The target is an Apple domain-containing protein.

Target sequence: MLFNAPKLALLALISSVSAQAGLNCSVKGYDTGKHPAYYVNSTITTPAACKAYCAASVASKCSSFAVGGGCLLYNVTVNGNVNPMNTSTFTFYDEACTV

Starting nanobody, numbered sequentially along its chain: AVQLQASGGGFVQPGGSLRLSCAASGFTFSYFNMGWFRQAPGKEREFVSAISRDGDTTYYADSVKGRFTISRDNSKNTVYLQMNSLRAEDTATYYCARIFAGPGGSVNIEALVDVWGQGTQVTVSS

Backbone model:
């Protein structure tokens, strides 16, 4: 069956699944400790403010950020750097995510 | 319930050594970064050391680099702090902690701490 194959979709699933290859947004979790945040600011607690710091960063290329009780900037993307866990109070975003 | 139980503190002379242990229970230990913090009387709690979930990456405050070594044994759900060449300024209550993220560089931020353990006292005095 033709469509089914590309199923892409949803498949629900699905569909969801393949579309996510580009960006990881709004991922609650913990980092792995292997690529530490290069910048931490505990006074920034909103995603929009943290993204703005990521976009303005000159210390390193900001590829992702996390926000919770503070703002963390990373020079790697979320993929491979985050253990997803819905009980975390920190939420991770690739830099290009809308917030 | 998540618990972190630190032990191994005590009285030691300057130049001596101690090894702290922190036994973890109530969670999948190998999923989490762990750290040590300390608080001297009248001072704010400060970062000492951290270790990645797999044990391969470690971080130290400048004041303890070269003297303290953090390690972990995921099969025993335990994180350790080997403290060598102890000085009077190392006198403090030491806390182990489960942390959200590796501290990177020079972070002394309690906002990275998810769960605090009970403290163990280290006293360095002649």
């Amino acid at each position: 069956m033709l469509f089914n194959a590309p199923k892409l979709a949803l498949l629900a699933l699905i569909s969801s699944v393949s579309a996510q290859a580009g960006l990881n947004c709004s991922v609650k979790g913990y980092d792995t400790g292997k690529h530490p945040a290069y910048y931490v600011n505990s006074t920034i607690t909103t995603p929009a403010a943290c993204k703005a710091y990521c976009a303005a960063s000159v210390a390193s290329k900001c590829s992702s950020f996390a926000v919770g009780g503070g703002c963390l900037l990373y020079n790697v993307t979320v993929n491979g750097n985050v253990n997803p866990m819905n009980t975390s109070t920190f939420t991770f975003y690739d830099e290009a995510c809308t917030v | 319930a998540v618990q972190l139980q630190a032990s191994g503190g005590g009285f030691v002379q300057p130049g001596g050594s101690l090894r702290l242990s922190c036994a973890a229970s109530g969670f999948t230990f190998s999923y989490f970064n762990m750290g040590w913090f300390r608080q001297a009387p009248g001072k704010e709690r400060e970062f000492v050391s951290a270790i990645s979930r797999d044990g391969d990456t470690t971080y130290y405050a400048d004041s303890v680099k070269g003297r303290f070594t953090i390690s972990r044994d995921n099969s025993k759900n335990t994180v350790y702090l080997q403290m060598n060449s102890l000085r009077a300024e190392d006198t403090a209550t030491y806390y182990c902690a489960r942390i959200f993220a590796g501290p990177g560089g020079s972070v002394n931020i309690e906002a990275l701490v998810d769960v605090w353990g009970q403290g163990t006292q280290v006293t360095v005095s002649s």

Every structure and binding outcome described here is a computational prediction, not a measurement.

## Variant 1

What happens when the binder's CDR1 takes the mutation Phe32 to Arg?

Computed binding goes down. Phe32 rests against the target's Tyr30 and Met85, whereas the arginine variant cannot be placed reliably. A flexible, charged side chain is probably a poor substitute for a ring on this nonpolar patch. The starting design remains the running best.

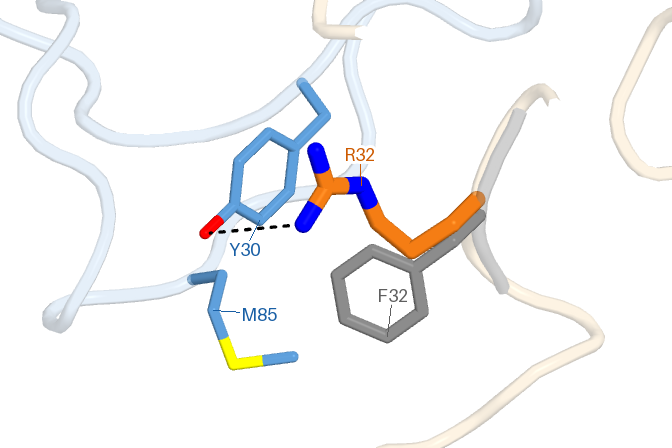
Phe32 to Arg beside target Tyr30 and Met85, with the old side chain in gray, the new one in orange and target residues in blue. Dashes in these pictures mark polar contacts in a single prediction; only those that persist from model to model count as bonds in the text.

## Variant 2

How does the binder fare with Gly104 to Glu and Asp114 to Trp, both in CDR3?

It is predicted to bind far worse, with no dependable binding geometry. Gly104 only grazes target Pro36 and Ala37, while Asp114 lies against target Tyr30 and hydrogen bonds to it. Losing that bond or crowding either site could be responsible, and neither mutation is kept.

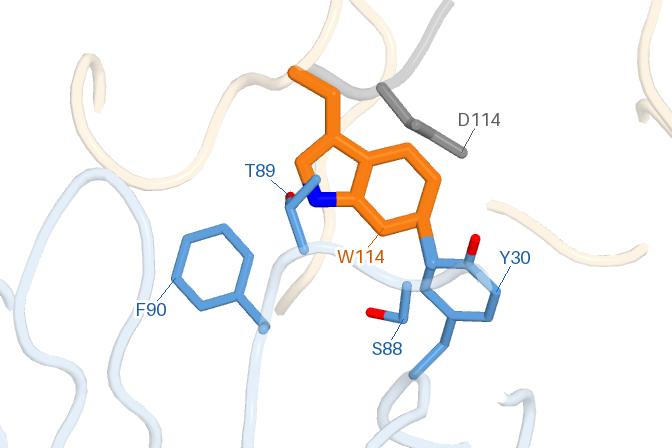
Asp114 to Trp with target Tyr30, Ser88, Thr89 and Phe90.

## Variant 3

What does Asp54 to Asn do in the binder's CDR2?

Computed binding falls sharply, so Asp54 stays. The aspartate forms a salt bridge with target Lys34. Asparagine has a similar shape but no charge, and the variant's placement becomes uncertain, which suggests that the charge matters in the starting design.

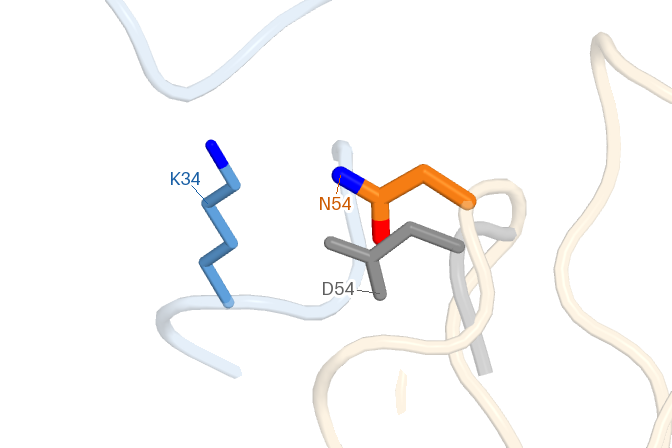
Asp54 to Asn with target Lys34.

## Variant 4

What follows from Ala111 to Glu in CDR3?

This variant is predicted to bind worse and is set aside. Ala111 makes only glancing contact with target Ser42 and Phe90. A longer, charged side chain may be hard to accommodate there, though no reliable complex is available to show it.

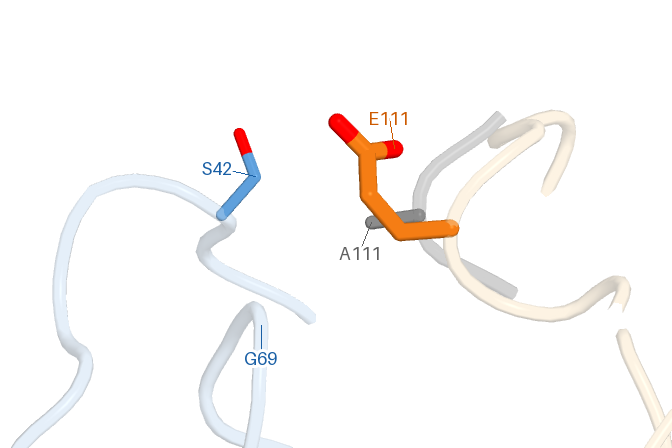
Ala111 to Glu with target Ser42 and Gly69.

## Variant 5

How does Tyr59 to Thr in CDR2 compare with the running best?

It is predicted to bind better and becomes the running best. Tyr59 hydrogen bonds to the backbone of target Gly33 and leans on Pro36, while threonine just brushes that proline. Elsewhere, binder Thr57 settles against target Gly33 and binder Gly104 gains a backbone hydrogen bond with target Ala37, although binder Gly102 loses its bond to target Asp31. The smaller residue may let the loops seat more comfortably.

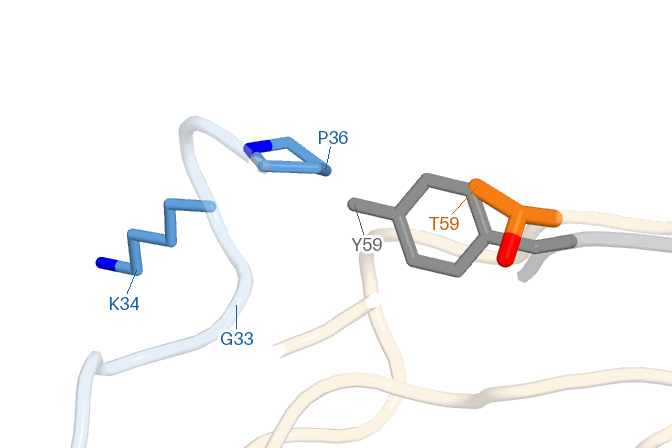
Tyr59 to Thr with target Gly33, Lys34 and Pro36.

## Variant 6

With Thr59 in place, what comes of Asn33 to Ser in CDR1 together with Asp114 to Arg in CDR3?

Computed binding drops steeply, and the pair is discarded. In the running best, Asn33 hydrogen bonds to the target's Asp31 side chain and to its backbone at Asp31 and Gly33, and Asp114 bonds to target Tyr30. Serine has less reach and arginine reverses a charge, so either could explain why no trustworthy complex emerges.

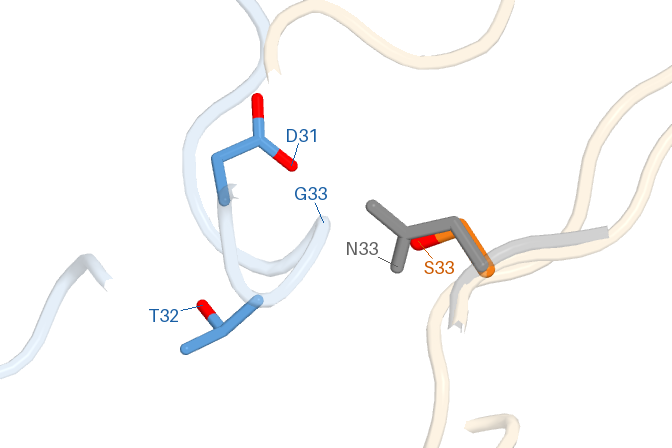
Asn33 to Ser, with the variant laid onto the earlier design's pose, beside target Asp31, Thr32 and Gly33.

## Variant 7

What is the effect of Gly105 to Trp in CDR3?

The binder is predicted to bind much worse, so Gly105 is retained. The glycine sits just within reach of target Val40, and the tryptophan variant has no well-defined position on the target. The loop may lack room for a large ring, or may need glycine's flexibility.

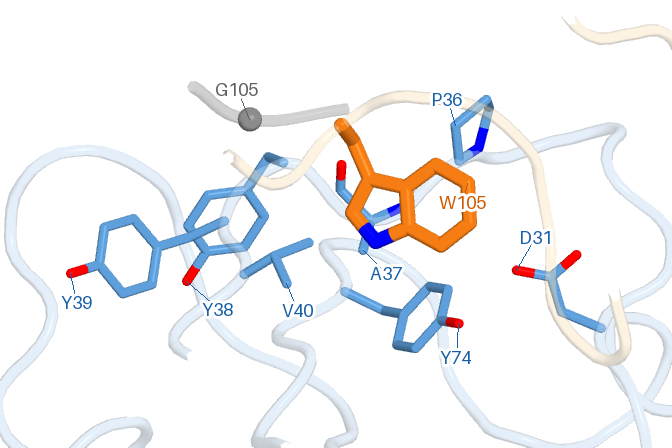
Gly105 to Trp, overlaid on the earlier design's pose, with target Asp31, Pro36 through Val40, and Tyr74.

## Variant 8

Where does Pro103 to Ile, in the same loop, take the design?

Computed binding goes down a long way, and the running best is unchanged. Pro103 only skims target Pro36 and Ala37, and the isoleucine variant's contacts cannot be assigned with confidence. Such light contact does not explain the loss; proline's constrained backbone may help shape CDR3.

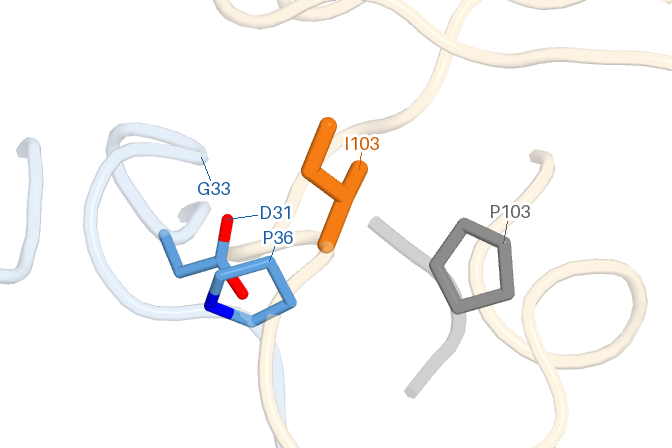
Pro103 to Ile, overlaid on the earlier design's pose, with target Asp31, Gly33 and Pro36.

## Variant 9

What about Gly102 to Ile, one position earlier in CDR3?

Computed binding rises greatly, making this the running best. Gly102 hardly meets target Asp31, Pro36 and Ala37. Isoleucine fits against target Gly33 and Pro36, and its backbone hydrogen bonds to Asp31 and to the backbone of Ala37. Its branched, nonpolar side chain plausibly fills space while steadying the loop.

Binder Thr57 also gains a bond to the target's Gly33 backbone, and binder Ala111 meets target Ser42. Binder Asn33 and Ser52 lose their contacts with target Gly33, and the salt bridge from Asp54 to target Lys34 disappears, so that bridge seems dispensable in this arrangement.

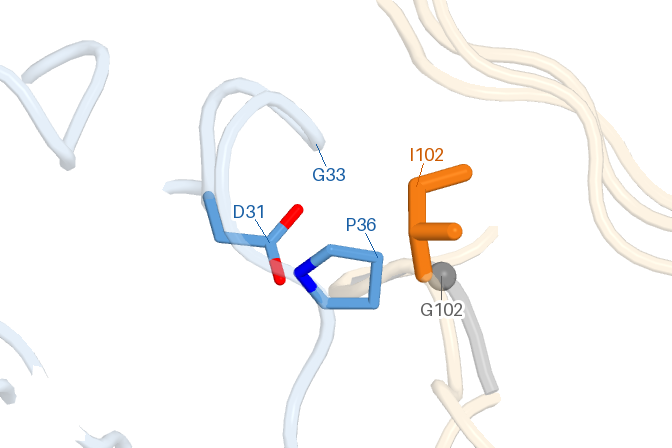
Gly102 to Ile with target Asp31, Gly33 and Pro36.

## Variant 10

On the binder carrying Thr59 and Ile102, what does Asn33 to Ser do alone?

It is predicted to bind worse, so Asn33 stays. Asparagine hydrogen bonds to the side chain and backbone of target Asp31, whereas serine scarcely reaches target Asp31, Thr32 and Gly33. Other contacts shift, including a new backbone bond between binder Arg53 and target Thr32, but apparently they do not make up for the shorter side chain.

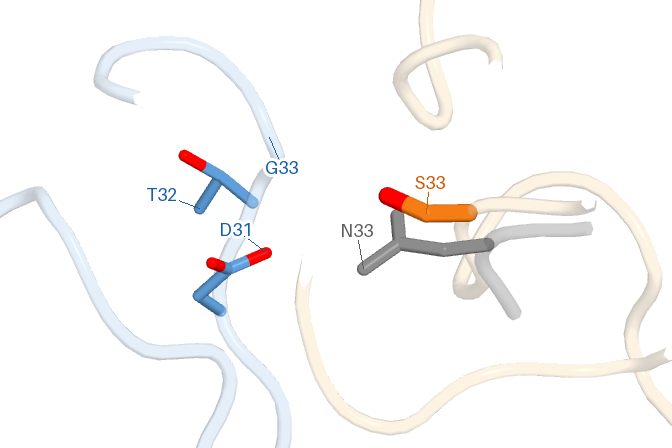
Asn33 to Ser with target Asp31, Thr32 and Gly33.

## Variant 11

What if Asn33 to Ser is paired with Ile99 to Leu in CDR3?

Computed binding is about level with the running best, which keeps its place. Ser33 again lacks the bonds to target Asp31, and either residue at binder position 99 only grazes target Tyr30. Comparison with variant 10 suggests that leucine offsets the cost of serine. Its own contacts do not say how, although binder Asp54 regains its salt bridge with target Lys34.

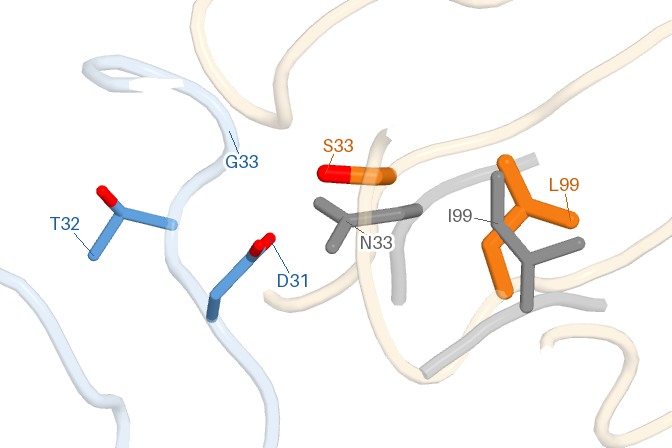
Asn33 to Ser and Ile99 to Leu with target Asp31, Thr32 and Gly33.

## Variant 12

How do Thr57 to Ser in CDR2 and Ile102 to Gly in CDR3 affect the binder?

The variant is predicted to bind far worse and is dropped. Thr57 touches target Gly33 and bonds to its backbone, while Ile102 covers target Gly33 and Pro36; after the mutations, no convincing complex is found. Undoing the gain of variant 9 probably accounts for much of this, but serine's share is unknown.

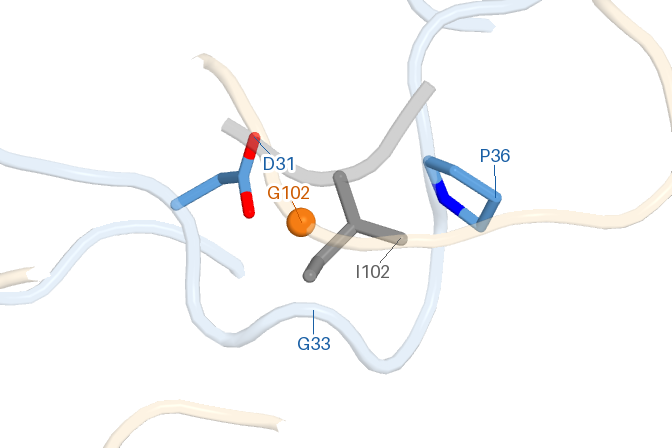
Ile102 to Gly with target Asp31, Gly33 and Pro36.

## Variant 13

What results from Asp114 to Ile in CDR3?

Computed binding goes down markedly, and the binder's position is left in doubt. Isoleucine could offer nonpolar contact to target Tyr30, but its side chain cannot replace the aspartate's hydrogen bond. A need for that acceptor would also fit variants 2 and 6. Asp114 is kept.

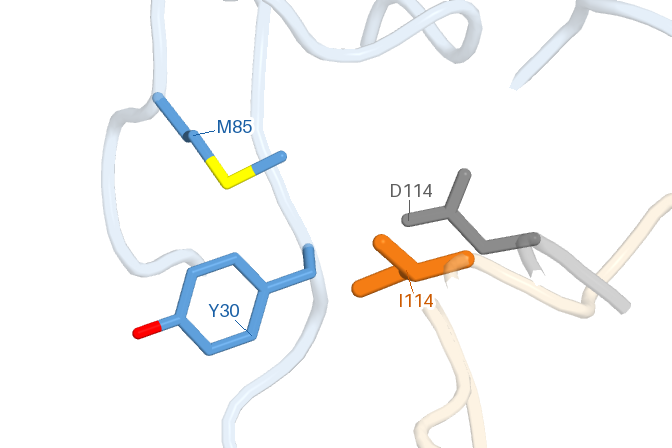
Asp114 to Ile with target Tyr30 and Met85.

## Variant 14

How does the design respond to Phe32 to Met in CDR1?

It is predicted to bind much worse, so Phe32 remains. Methionine still lies against target Tyr30 and Met85, although contacts shift elsewhere, with binder Arg53 no longer resting on target Asn83. The contacts alone do not explain so large a loss. Taken with the arginine variant, it suggests that a flat aromatic ring suits this patch better than a flexible chain.

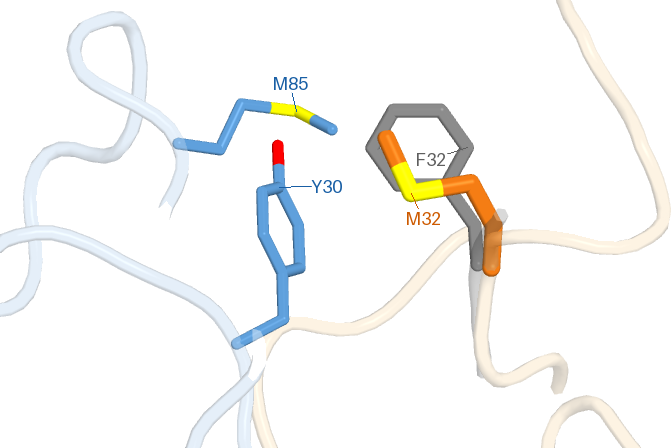
Phe32 to Met with target Tyr30 and Met85.

## Variant 15

What do Ile99 to Leu and Ala101 to Tyr do together in CDR3?

Computed binding goes up, and both mutations join the running best. Ala101 contacts target Asp31, while tyrosine extends to target Ala37 and Leu72 as well. Leu99, like isoleucine, only brushes target Tyr30. Among other shifts, binder Asn108 meets target Val40, and binder Phe100 loses contact with target Ser88. The ring's wider coverage is a plausible cause, but leucine appears helpful in variant 11, so neither mutation can take sole credit.

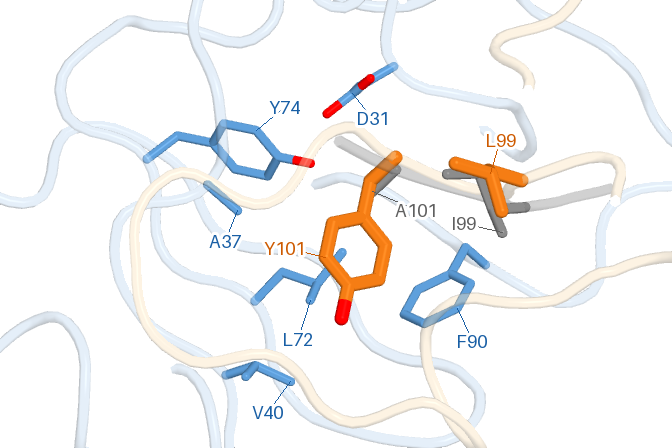
Ala101 to Tyr and Ile99 to Leu with target Asp31, Ala37, Val40, Leu72, Tyr74 and Phe90.

## Variant 16

What happens with Tyr101 to Gly and Ile102 to Gly, side by side in CDR3?

There is a large fall in computed binding, and neither is carried forward. Gly101 retains only faint contact with target Asp31. Gly102 keeps the backbone bond to that residue but loses isoleucine's contact with target Gly33 and Pro36 and its bond with Ala37. The loop probably becomes both less space-filling and more mobile, and a restored salt bridge from binder Asp54 to target Lys34 does not compensate.

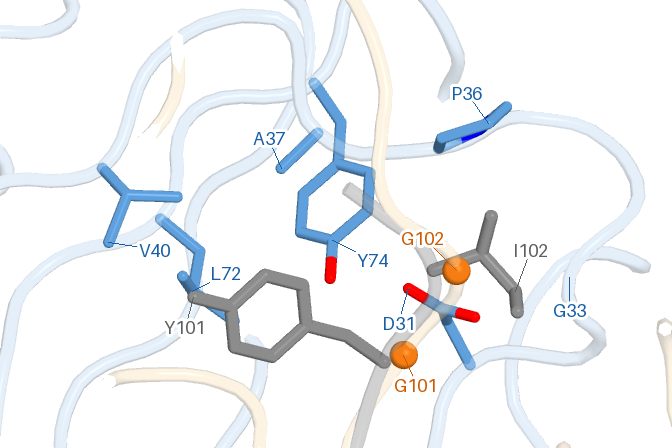
Tyr101 to Gly and Ile102 to Gly with target residues including Asp31, Gly33, Pro36, Ala37 and Leu72.

## Variant 17

How does Gly104 to Pro in CDR3 turn out?

The variant is predicted to bind worse, leaving the running best as it is. Gly104 makes a backbone hydrogen bond with target Ala37. Proline touches target Ala37, Tyr38 and Val40, but that bond is lost, as is the one between binder Ile102 and target Ala37. Proline has no amide hydrogen and restricts the backbone, so it likely disturbs a pairing worth more than the added contact.

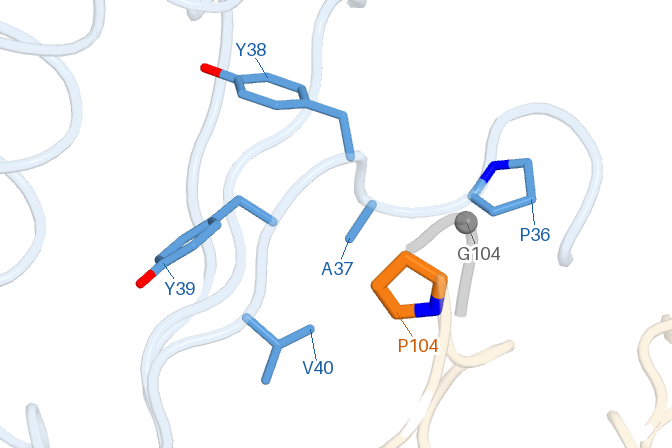
Gly104 to Pro with target Pro36, Ala37, Tyr38, Tyr39 and Val40.

## What the target wants

The best design overall is variant 15, which carries Tyr59 to Thr, Ile99 to Leu, Ala101 to Tyr and Gly102 to Ile. It is predicted to bind far better than the start, with a confidently modelled interface.

Its sequence: AVQLQASGGGFVQPGGSLRLSCAASGFTFSYFNMGWFRQAPGKEREFVSAISRDGDTTTYADSVKGRFTISRDNSKNTVYLQMNSLRAEDTATYYCARLFYIPGGSVNIEALVDVWGQGTQVTVSS

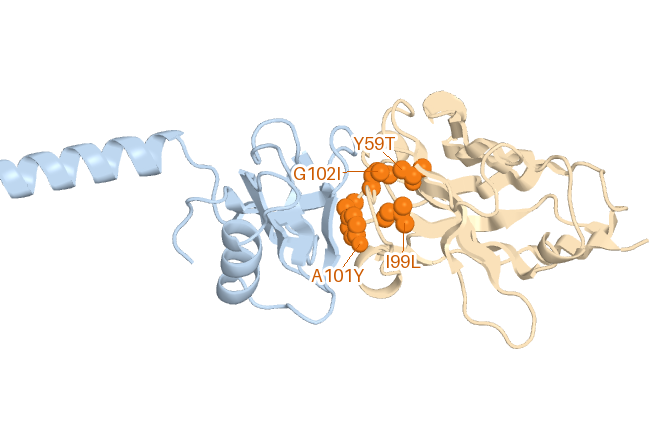
The whole final complex, with the target in pale blue, the binder in pale orange and the side chains that differ from the start as orange spheres.

The predictions favor a CDR3 that combines close side-chain packing with backbone hydrogen bonds to target Asp31 and Ala37. Binder Phe100 covers target Tyr30 and Phe90, and a branched, nonpolar Ile102 covers target Gly33 and Pro36. Binder Tyr101, favored in combination with Leu99, extends a ring to target Leu72.

Around this core, they favor an aromatic residue at binder position 32 against target Tyr30 and Met85, asparagine at 33 to reach target Asp31, and aspartate at 114 to hydrogen bond with target Tyr30. In CDR2, threonine is preferred to tyrosine at 59, and Thr57 bonds to the target's Gly33 backbone. Binder Asp54 is worth keeping on the evidence of the starting design, although its salt bridge is absent from the final one.

The predictions argue against flexible replacements for the binder's Phe32, glycines at 101 and 102 together, and glutamate at 111. They also favor leaving the binder's Pro103, Gly104 and Gly105 alone, probably because the shape of the backbone matters more there than extra side-chain contact.